# Substitutions in an antibody Fv modelled against the UvrC GIY-YIG domain

## The starting design

The starting design was an antibody Fv that sat on the GIY-YIG domain of UvrABC system protein C from Anaplasma phagocytophilum. All structures and binding outcomes here are computer predictions, not measurements.

Target: SVPGVYKMFGTEDRLLYVGKAKDLKKRLSSYLSINRMSVNVYTMVKQIVRLEITVTENETEALLLEAKLIKSLKPKYNI

Starting design: VH: QVQLVQSGAEVKKPGSSVKVSCKASGGSFNSNILSWVRQAPGQGLEWMGGINPFNGTRNYAQKFQGRVTITADESTSTAYMELSSLRSEDTAVYYCARENDGPFGYSFEYWGRGTLVTVSS VL: DIQMTQSPSTLSASVGDRVTITCRASEGDDNDVAWYQQKPGKAPKLLIYKDTSLQSGVPSRFSGSRSGTEFTLTISSLQPDDFATYYCQQEEDGTYTFGGGTKVEIK

Backbone model:
């Protein structure tokens, strides 16, 4: 597993969501689960056309990077 | 602003059932998962189960599987929790709670005031 | 279901103290943790979600962190309004688990 931050982009490079994970592959796969699929998740997921991943050295760096990106970029679906 | 209004307190006998309602207002009823959480006197919070109105999925804590039924009526924006085969240990305050409005929150931003259910002979 | 072990069960502190409450998950899952405050006779109030995100209207003296399966709620300088019971909570694939709670009492 690798820690990191991911960005979900829609069309025209619109930033939809920024998240962090200890295991990026597992975290991204979990978003497709019917048990976790609210209308808000569904609405966002169907817009995704591209993912960007930034691997970090550890979970602490992922946390800090995620917070910085959310504050500075104000992604559409981060609350 | 989402508000959750629950039905009033109930007194029940062992072996009977109770059905508690939770009416939501001030937001989209079908956008987020609604759960039921109980708290016995002097005890902690215990998740019982929830319903996803978007896709109809229901999940229950293993402890309550077979005794709890959670349903929703989108036309009245009301969720229901029915607990059967009541025992004295089921005496508790029953809360409805709804998840945050954004994706991936998986936490309960909105809470009802609770419904006291007392089970006694 | 994931088990959440919360410690301590009771904590005595004075106004101004730095308070730390810990939850440990039974499995090394990557799922987010939330923290709640509850006062007697009231419904729980969400403080922290997604491990570290501060809920709107919650004072900045509250913060959350995680390391592996260990999660921490910190109150940097305890105020009179903060004497309450605190709960952690985790979600795993549509099911939820609360910790046993930590009662923060005046010393």
């Amino acid at each position: 597993s690798v820690p990191g931050v991911y960005k979900m982009f829609g069309t025209e490079d619109r930033l939809l969501y920024v998240g962090k994970a200890k295991d990026l592959k597992k975290r991204l796969s979990s978003y497709l689960s019917i048990n976790r699929m609210s209308v808000n998740v569904y609405t966002m997921v169907k817009q995704i056309v591209r993912l960007e991943i930034t691997v970090t050295e550890n979970e602490t760096e992922a946390l800090l990077l995620e917070a910085k990106l959310i504050k500075s970029l104000k992604p559409k679906y981060n609350i | 602003q989402v508000q959750l209004v629950q039905s009033g307190a109930e007194v029940k006998k062992p072996g009977s059932s109770v059905k508690v309602s939770c009416k939501a207002s001030g937001g989209s009823f079908n956008s987020n998962i609604l759960s039921w959480v109980r708290q016995a006197p002097g005890q902690g919070l215990e998740w019982m189960g929830g319903i996803n109105p978007f896709n109809g999925t229901r999940n229950y804590a293993q402890k309550f599987q077979g005794r709890v039924t959670i349903t929703a009526d989108e036309s009245t924006s009301t969720a229901y929790m029915e607990l059967s085969s009541l025992r004295s240990e089921d005496t508790a305050v029953y809360y409805c709670a709804r998840e945050n409005d954004g994706p991936f929150g998986y936490s309960f931003e909105y809470w009802g005031r609770g419904t006291l259910v007392t089970v006694s002979s | 279901d994931i088990q959440m072990t919360q410690s301590p069960s009771t904590l005595s502190a004075s106004v101004g103290d730095r308070v730390t409450i810990t939850c440990r998950a039974s499995e090394g899952d990557d799922n987010d943790v939330a923290w709640y405050q509850q006062k007697p006779g009231k419904a729980p109030k969400l403080l922290i979600y997604k491990d570290t995100s501060l809920q709107s209207g919650v004072p900045s003296r509250f913060s959350g962190s995680r390391s592996g399966t260990e999660f921490t709620l910190t109150i940097s300088s305890l105020q009179p309004d903060d004497f309450a019971t605190y709960y952690c909570q985790q979600e795993e694939d549509g099911t939820y688990t609360f910790g046993g709670g930590t009662k923060v009492e005046i010393k």

Residues are numbered sequentially along each chain. Heavy-chain CDR-H2 lay along the target's I34–Y42 stretch, while F104 in CDR-H3 rested against target Y17, Y31, V41 and M44. Acidic light-chain residues paired with target K20, K26, R27 and R36. Each trial was built on, and compared with, the best design so far, called the baseline.

## Trial 1: heavy-chain Y106->F, light-chain D30->G and N31->H

The predicted outcome of Y106->F, D30->G and N31->H was a loss of affinity. Heavy-chain Y106 had rested on target R36, light-chain D30 had hydrogen-bonded to the backbone of target K22 and D23, and light-chain N31 had made little contact. Glycine cannot make those side-chain bonds, but without a reliable pose the cause remained uncertain.

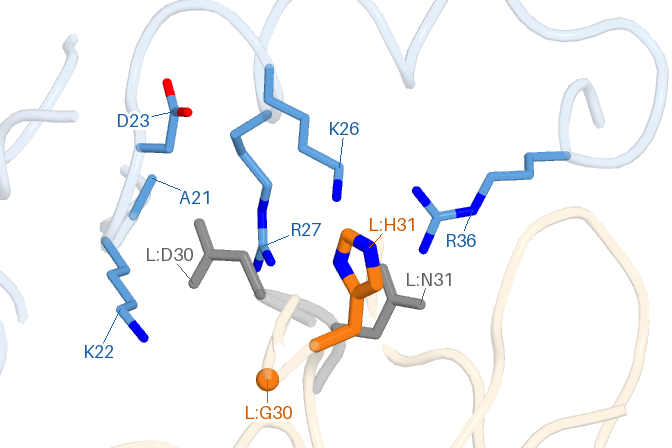
Light-chain D30->G and N31->H overlaid on the baseline pose near target K22, D23 and R27, with old side chains gray, new ones orange and target residues blue. Throughout, dashed lines are the polar contacts of just the one model drawn; the discussion ignores those that don't recur across predictions.

## Trial 2: heavy-chain F54->V and Y106->V, light-chain D93->E

When introduced together, F54->V, Y106->V and D93->E greatly impaired predicted binding. Heavy-chain F54 had covered target M37, S38, V39 and Y42, and light-chain D93 had hydrogen-bonded to target S33 and N35. The valines offer less surface than the rings they replaced, and glutamate reaches farther than aspartate. Any could have contributed, and no dependable pose emerged.

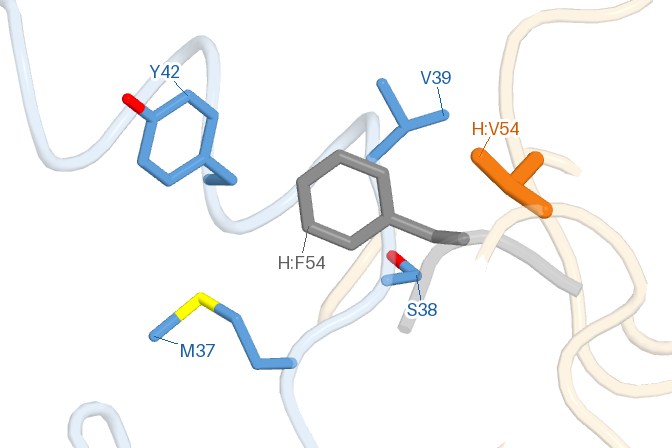
Heavy-chain F54->V overlaid on the baseline pose beside target M37, S38, V39 and Y42.

## Trial 3: heavy-chain F104->R, light-chain D29->Q

With F104->R and D29->Q, the modelled binder appeared to bind about as tightly as the baseline. The arginine kept target Y17 and Y31, left V41 and M44, and hydrogen-bonded to S30, close to the like-charged R27. The glutamine gave up a salt bridge to target K26. Heavy-chain P103 picked up target Y17 and M44, perhaps compensating. Neither substitution was kept.

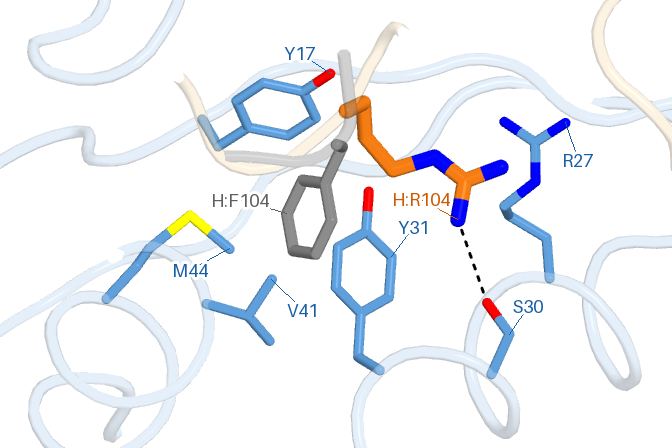
Heavy-chain F104->R among target Y17, R27, S30 and Y31.

## Trial 4: light-chain D93->R

Introducing D93->R was predicted to lower binding sharply, and left no reliable pose. The short aspartate had hydrogen-bonded to target S33 and N35. Arginine probably could not reproduce that geometry, and would bring positive charge near target R36.

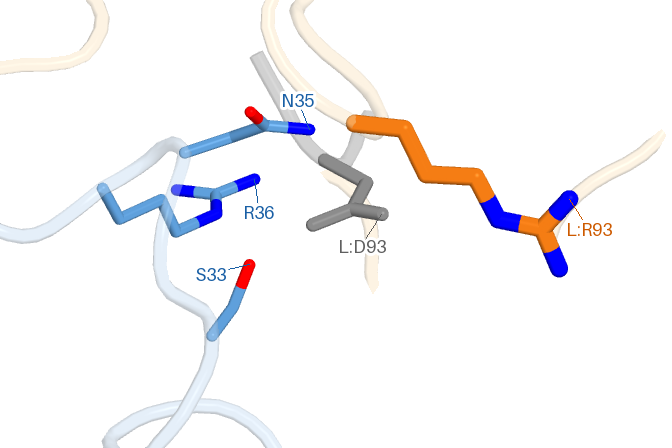
Light-chain D93->R beside target S33, N35 and R36.

## Trial 5: heavy-chain N52->L, light-chain K50->F

Introducing N52->L and K50->F greatly decreased predicted affinity. The asparagine had hydrogen-bonded to the backbone of target M37, while the lysine had bonded to target Y17 and paired with E66. Neither hydrophobic replacement can make such bonds, a plausible reason why the variant found no convincing pose.

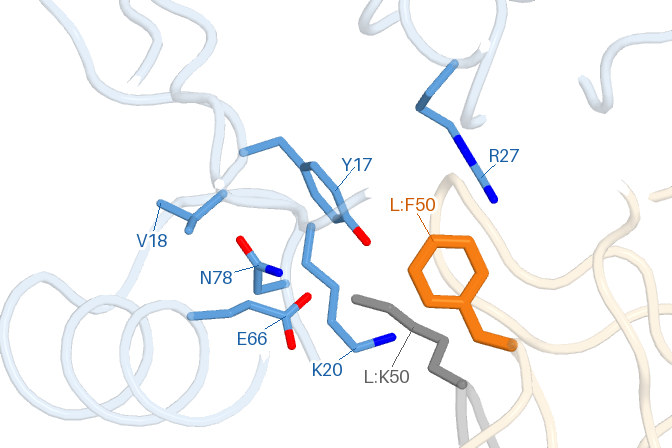
Light-chain K50->F near target Y17, K20 and E66.

## Trial 6: heavy-chain R58->I

The R58->I variant's predicted affinity stayed roughly level with the baseline. Neither side chain made lasting contact with the target, which probably explains the indifference. The substitution was not adopted here.

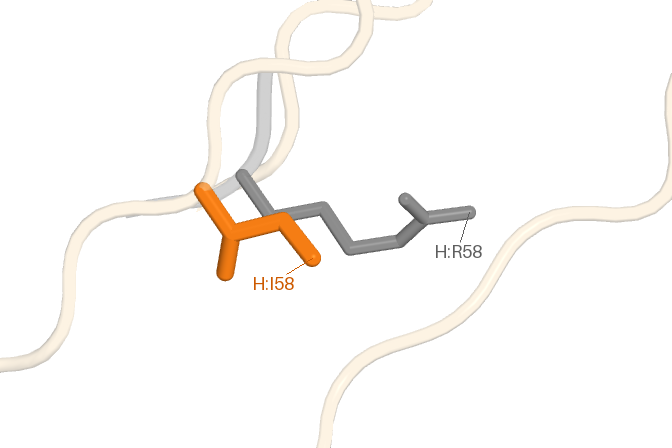
Heavy-chain R58->I, with no target residue close enough to draw.

## Trial 7: light-chain T52->W

For T52->W, the predicted outcome was little change in affinity. Threonine had touched target L63; tryptophan also reached A67 and hydrogen-bonded to E66. Light-chain D30 meanwhile lost its hold on target A21 and K22, possibly cancelling the benefit. The starting design remained the baseline.

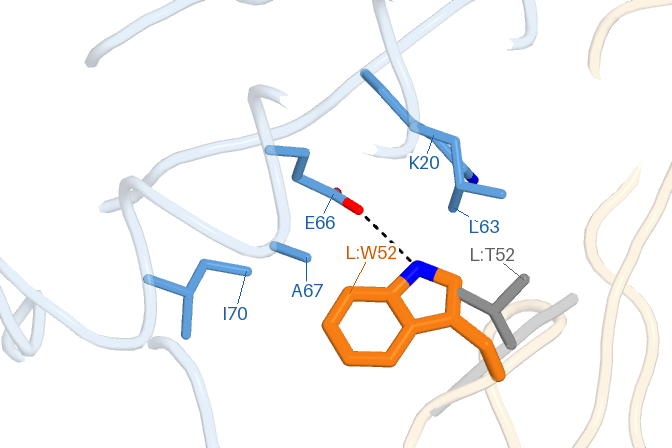
Light-chain T52->W beside target L63, E66 and A67.

## Trial 8: light-chain D29->Y, D30->H and D93->N

When introduced together, D29->Y, D30->H and D93->N severely impaired predicted binding. The aspartates had engaged target K26, the K22–D23 backbone, and S33 and N35, respectively. Removing three negative charges opposite a basic surface may have been too costly, though no trustworthy pose was available to show it.

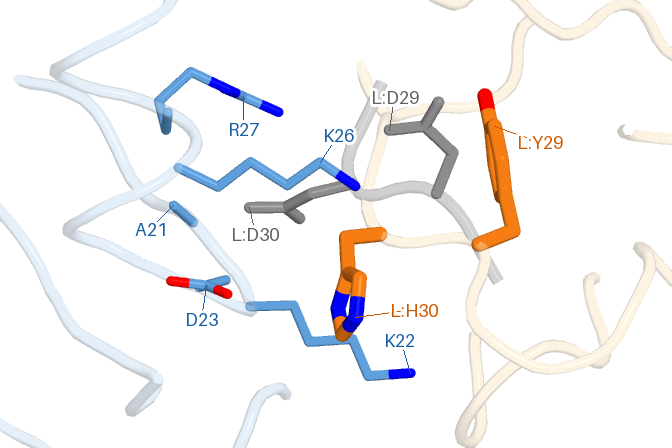
Light-chain D29->Y and D30->H near target K22, D23, K26 and R27.

## Trial 9: heavy-chain N52->Y and N100->W, light-chain D93->N

With N52->Y, N100->W and D93->N, the modelled binder appeared to bind far less tightly and had no settled pose. Bulky rings replaced asparagines that had met target M37 and I79, and may have crowded the interface. Light-chain position 93 also lost its charge beside target S33 and N35, so the effects could not be separated.

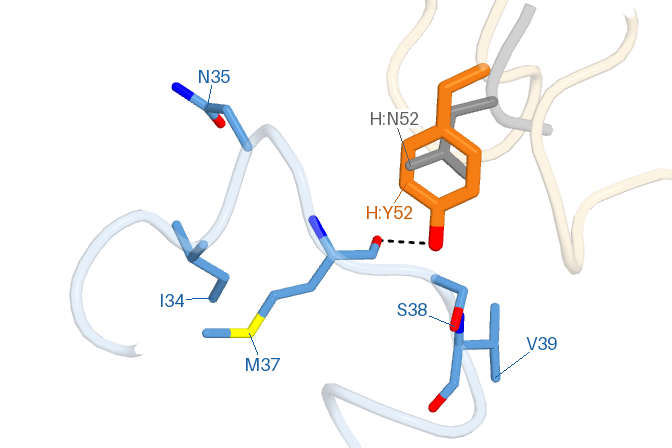
Heavy-chain N52->Y beside target I34, N35, M37 and S38.

## Trial 10: heavy-chain S31->G and G102->R

Introducing S31->G and G102->R was predicted to raise binding. Serine had only grazed the target, whereas the new glycine formed a backbone-to-backbone hydrogen bond with target V39, perhaps because it let the loop approach more closely. The arginine lay against target I79, which the old glycine had scarcely reached. Neither could be credited alone, and both entered the baseline.

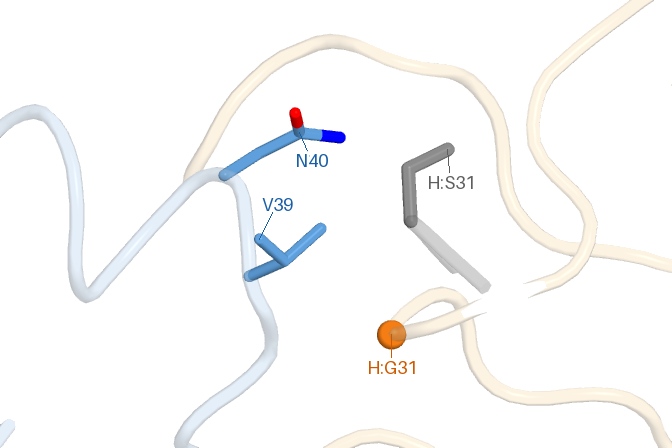
Heavy-chain S31->G beside target V39 and N40.

## Trial 11: heavy-chain N32->Y

Introducing N32->Y increased predicted affinity. Asparagine had only brushed target V39 and N40, while the tyrosine packed against both, probably filling spare room. Heavy-chain N52 and E99 also gained contact with target S38, although light-chain K50 lost its salt bridge to target E66. The substitution was carried forward.

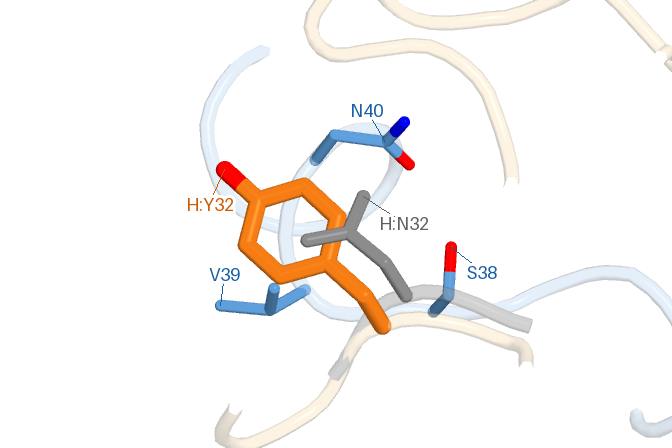
Heavy-chain N32->Y beside target S38, V39 and N40.

## Trial 12: heavy-chain F104->D, light-chain D30->S

The predicted affinity of the F104->D, D30->S variant sank far below the baseline. The new aspartate paired with target R27 and hydrogen-bonded to Y6 and Y17, but abandoned M8, Y31, V41 and M44 and approached the like-charged E66. The serine lost the old aspartate's bonds to target K22 and R27. The pose shifted, taking heavy-chain Y32 off target V39 and N40. The new polar bonds apparently could not repay these losses.

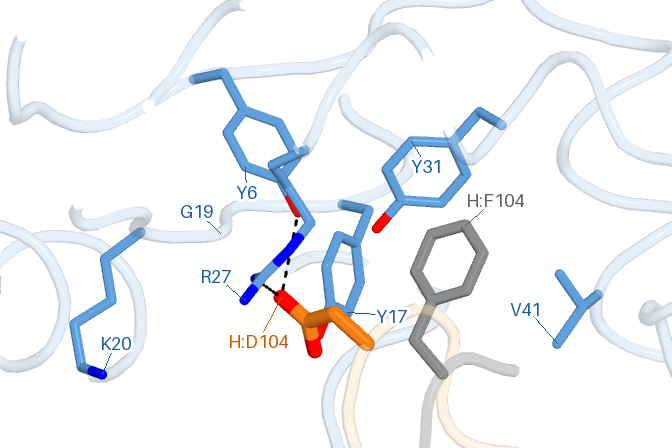
Heavy-chain F104->D among target Y6, Y17, R27 and Y31.

## Trial 13: heavy-chain F104->I and Y106->F

The predicted outcome of F104->I and Y106->F was a large loss of affinity. Isoleucine retained target Y17, Y31 and M44 but missed M8 and V41. The new phenylalanine stayed on target R36 and exchanged Y31 for V41. Poorer packing may have contributed, but these modest changes did not fully explain so large a drop.

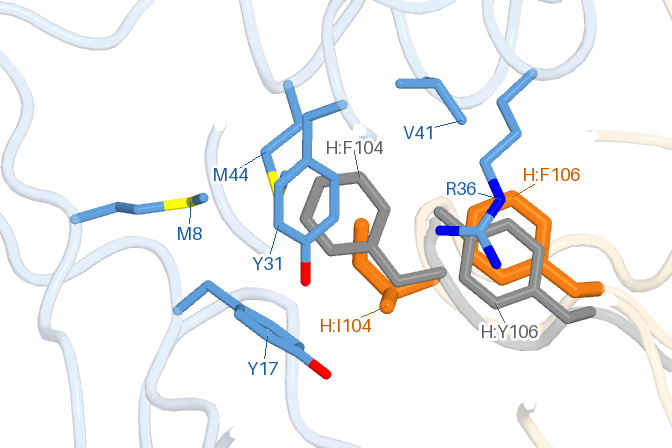
Heavy-chain F104->I and Y106->F among target M8, Y17, Y31, R36, V41 and M44.

## Trial 14: heavy-chain R58->I, light-chain D30->L and E92->D

When introduced together, R58->I, D30->L and E92->D improved predicted binding. Leucine traded the aspartate's bonds to target K22 and R27 for packing against K26 and R27, whose long side chains offer nonpolar surface. Neither other new residue made lasting target contact, and R58->I had earlier been neutral alone. The leucine was therefore a plausible but unproven source of the gain. All three were carried forward.

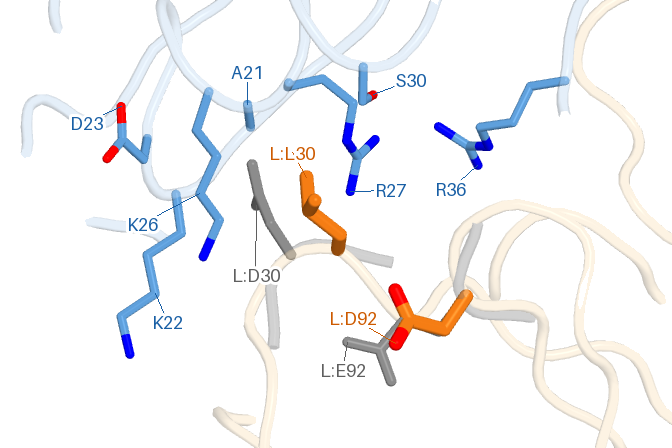
Light-chain D30->L and E92->D near target K22, K26, R27 and R36.

## Trial 15: heavy-chain N100->I, light-chain T52->Y and D93->Q

With N100->I, T52->Y and D93->Q, the modelled binder appeared to bind less tightly. The isoleucine preserved a backbone bond to target N40, and the tyrosine improved contact with target L63. The glutamine still bonded to target S33, but held N35 only through its own backbone. That looser fit, and the loss of light-chain D29's salt bridge to target K26, may have outweighed the added packing.

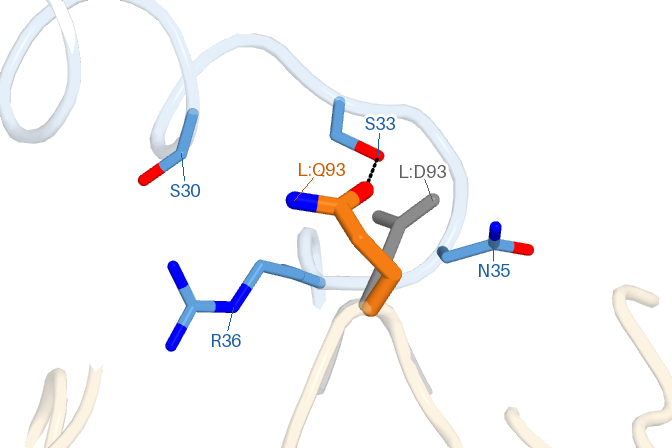
Light-chain D93->Q beside target S33, N35 and R36.

## Trial 16: heavy-chain R102->K

Introducing R102->K was predicted to lower binding. Like arginine, lysine lay against target I79 and bonded to N40 through its backbone, so its own contacts did not explain the result. Elsewhere, heavy-chain N59 lost its bond to target N35, and heavy-chain Y106 left target Y31. Arginine was retained.

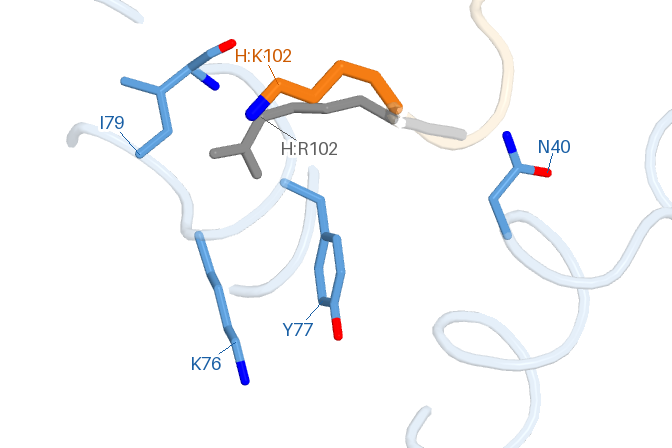
Heavy-chain R102->K near target N40, Y77 and I79.

## Trial 17: heavy-chain G31->M, N55->I and N100->D

Introducing G31->M, N55->I and N100->D greatly decreased predicted affinity and gave no reliable pose. The original residues had hydrogen-bonded to target V39, I34 and M37, and N40, respectively. Methionine may have obstructed glycine's close approach, isoleucine cannot make side-chain hydrogen bonds, and aspartate added charge. Their individual effects remained unresolved.

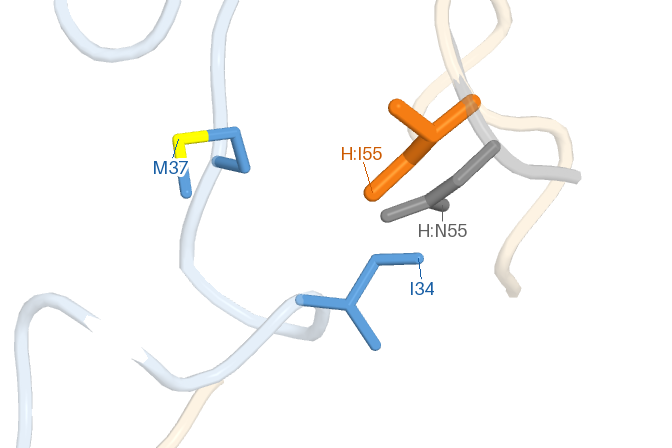
Heavy-chain N55->I beside target I34 and M37.

## The best design

The best design came from trial 14, carrying heavy-chain S31->G, N32->Y, R58->I and G102->R with light-chain D30->L and E92->D. Its predicted binding was far better than the start's, with moderate confidence in the interface.

Final design: VH: QVQLVQSGAEVKKPGSSVKVSCKASGGSFNGYILSWVRQAPGQGLEWMGGINPFNGTINYAQKFQGRVTITADESTSTAYMELSSLRSEDTAVYYCARENDRPFGYSFEYWGRGTLVTVSS VL: DIQMTQSPSTLSASVGDRVTITCRASEGDLNDVAWYQQKPGKAPKLLIYKDTSLQSGVPSRFSGSRSGTEFTLTISSLQPDDFATYYCQQEDDGTYTFGGGTKVEIK

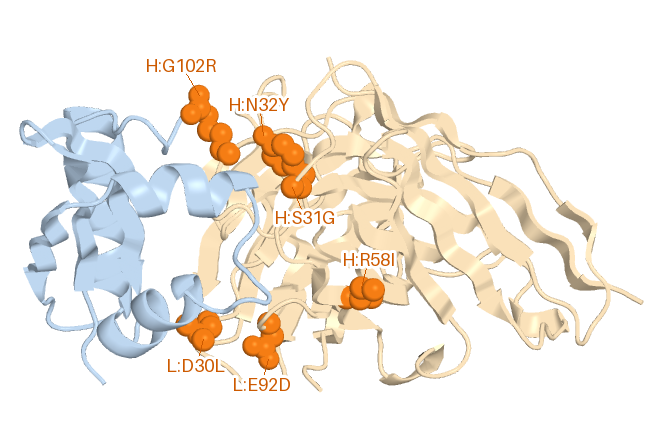
The final complex, with the target pale blue, the binder pale orange and side chains that differ from the start as orange spheres.

## What the target wants from a binder

The predictions favored a close heavy-chain fit along target I34–N40: glycine at 31, tyrosine at 32, phenylalanine at 54, and asparagines at 52 and 55 to bond with the target backbone. Heavy-chain 102 preferred arginine to lysine. Heavy-chain F104 and Y106 covered the patch around target Y17, Y31 and V41, although arginine at 104 was tolerated in one combination.

On the light chain, the predictions favored aspartate at 93, facing target S33 and N35; every variant replacing it fared worse, though only arginine was tested alone. Acidic light-chain residues at 29, 32, 51 and 91 complemented target K26, R27, K20 and R36, while leucine suited light-chain 30.

Changing heavy-chain 58 or enlarging light-chain 52 offered no predicted gain alone. Mostly on the evidence of combined substitutions, the changes to avoid were shrinking the interface aromatics, replacing the backbone-binding asparagines with hydrophobic residues, and stripping several light-chain negative charges at once.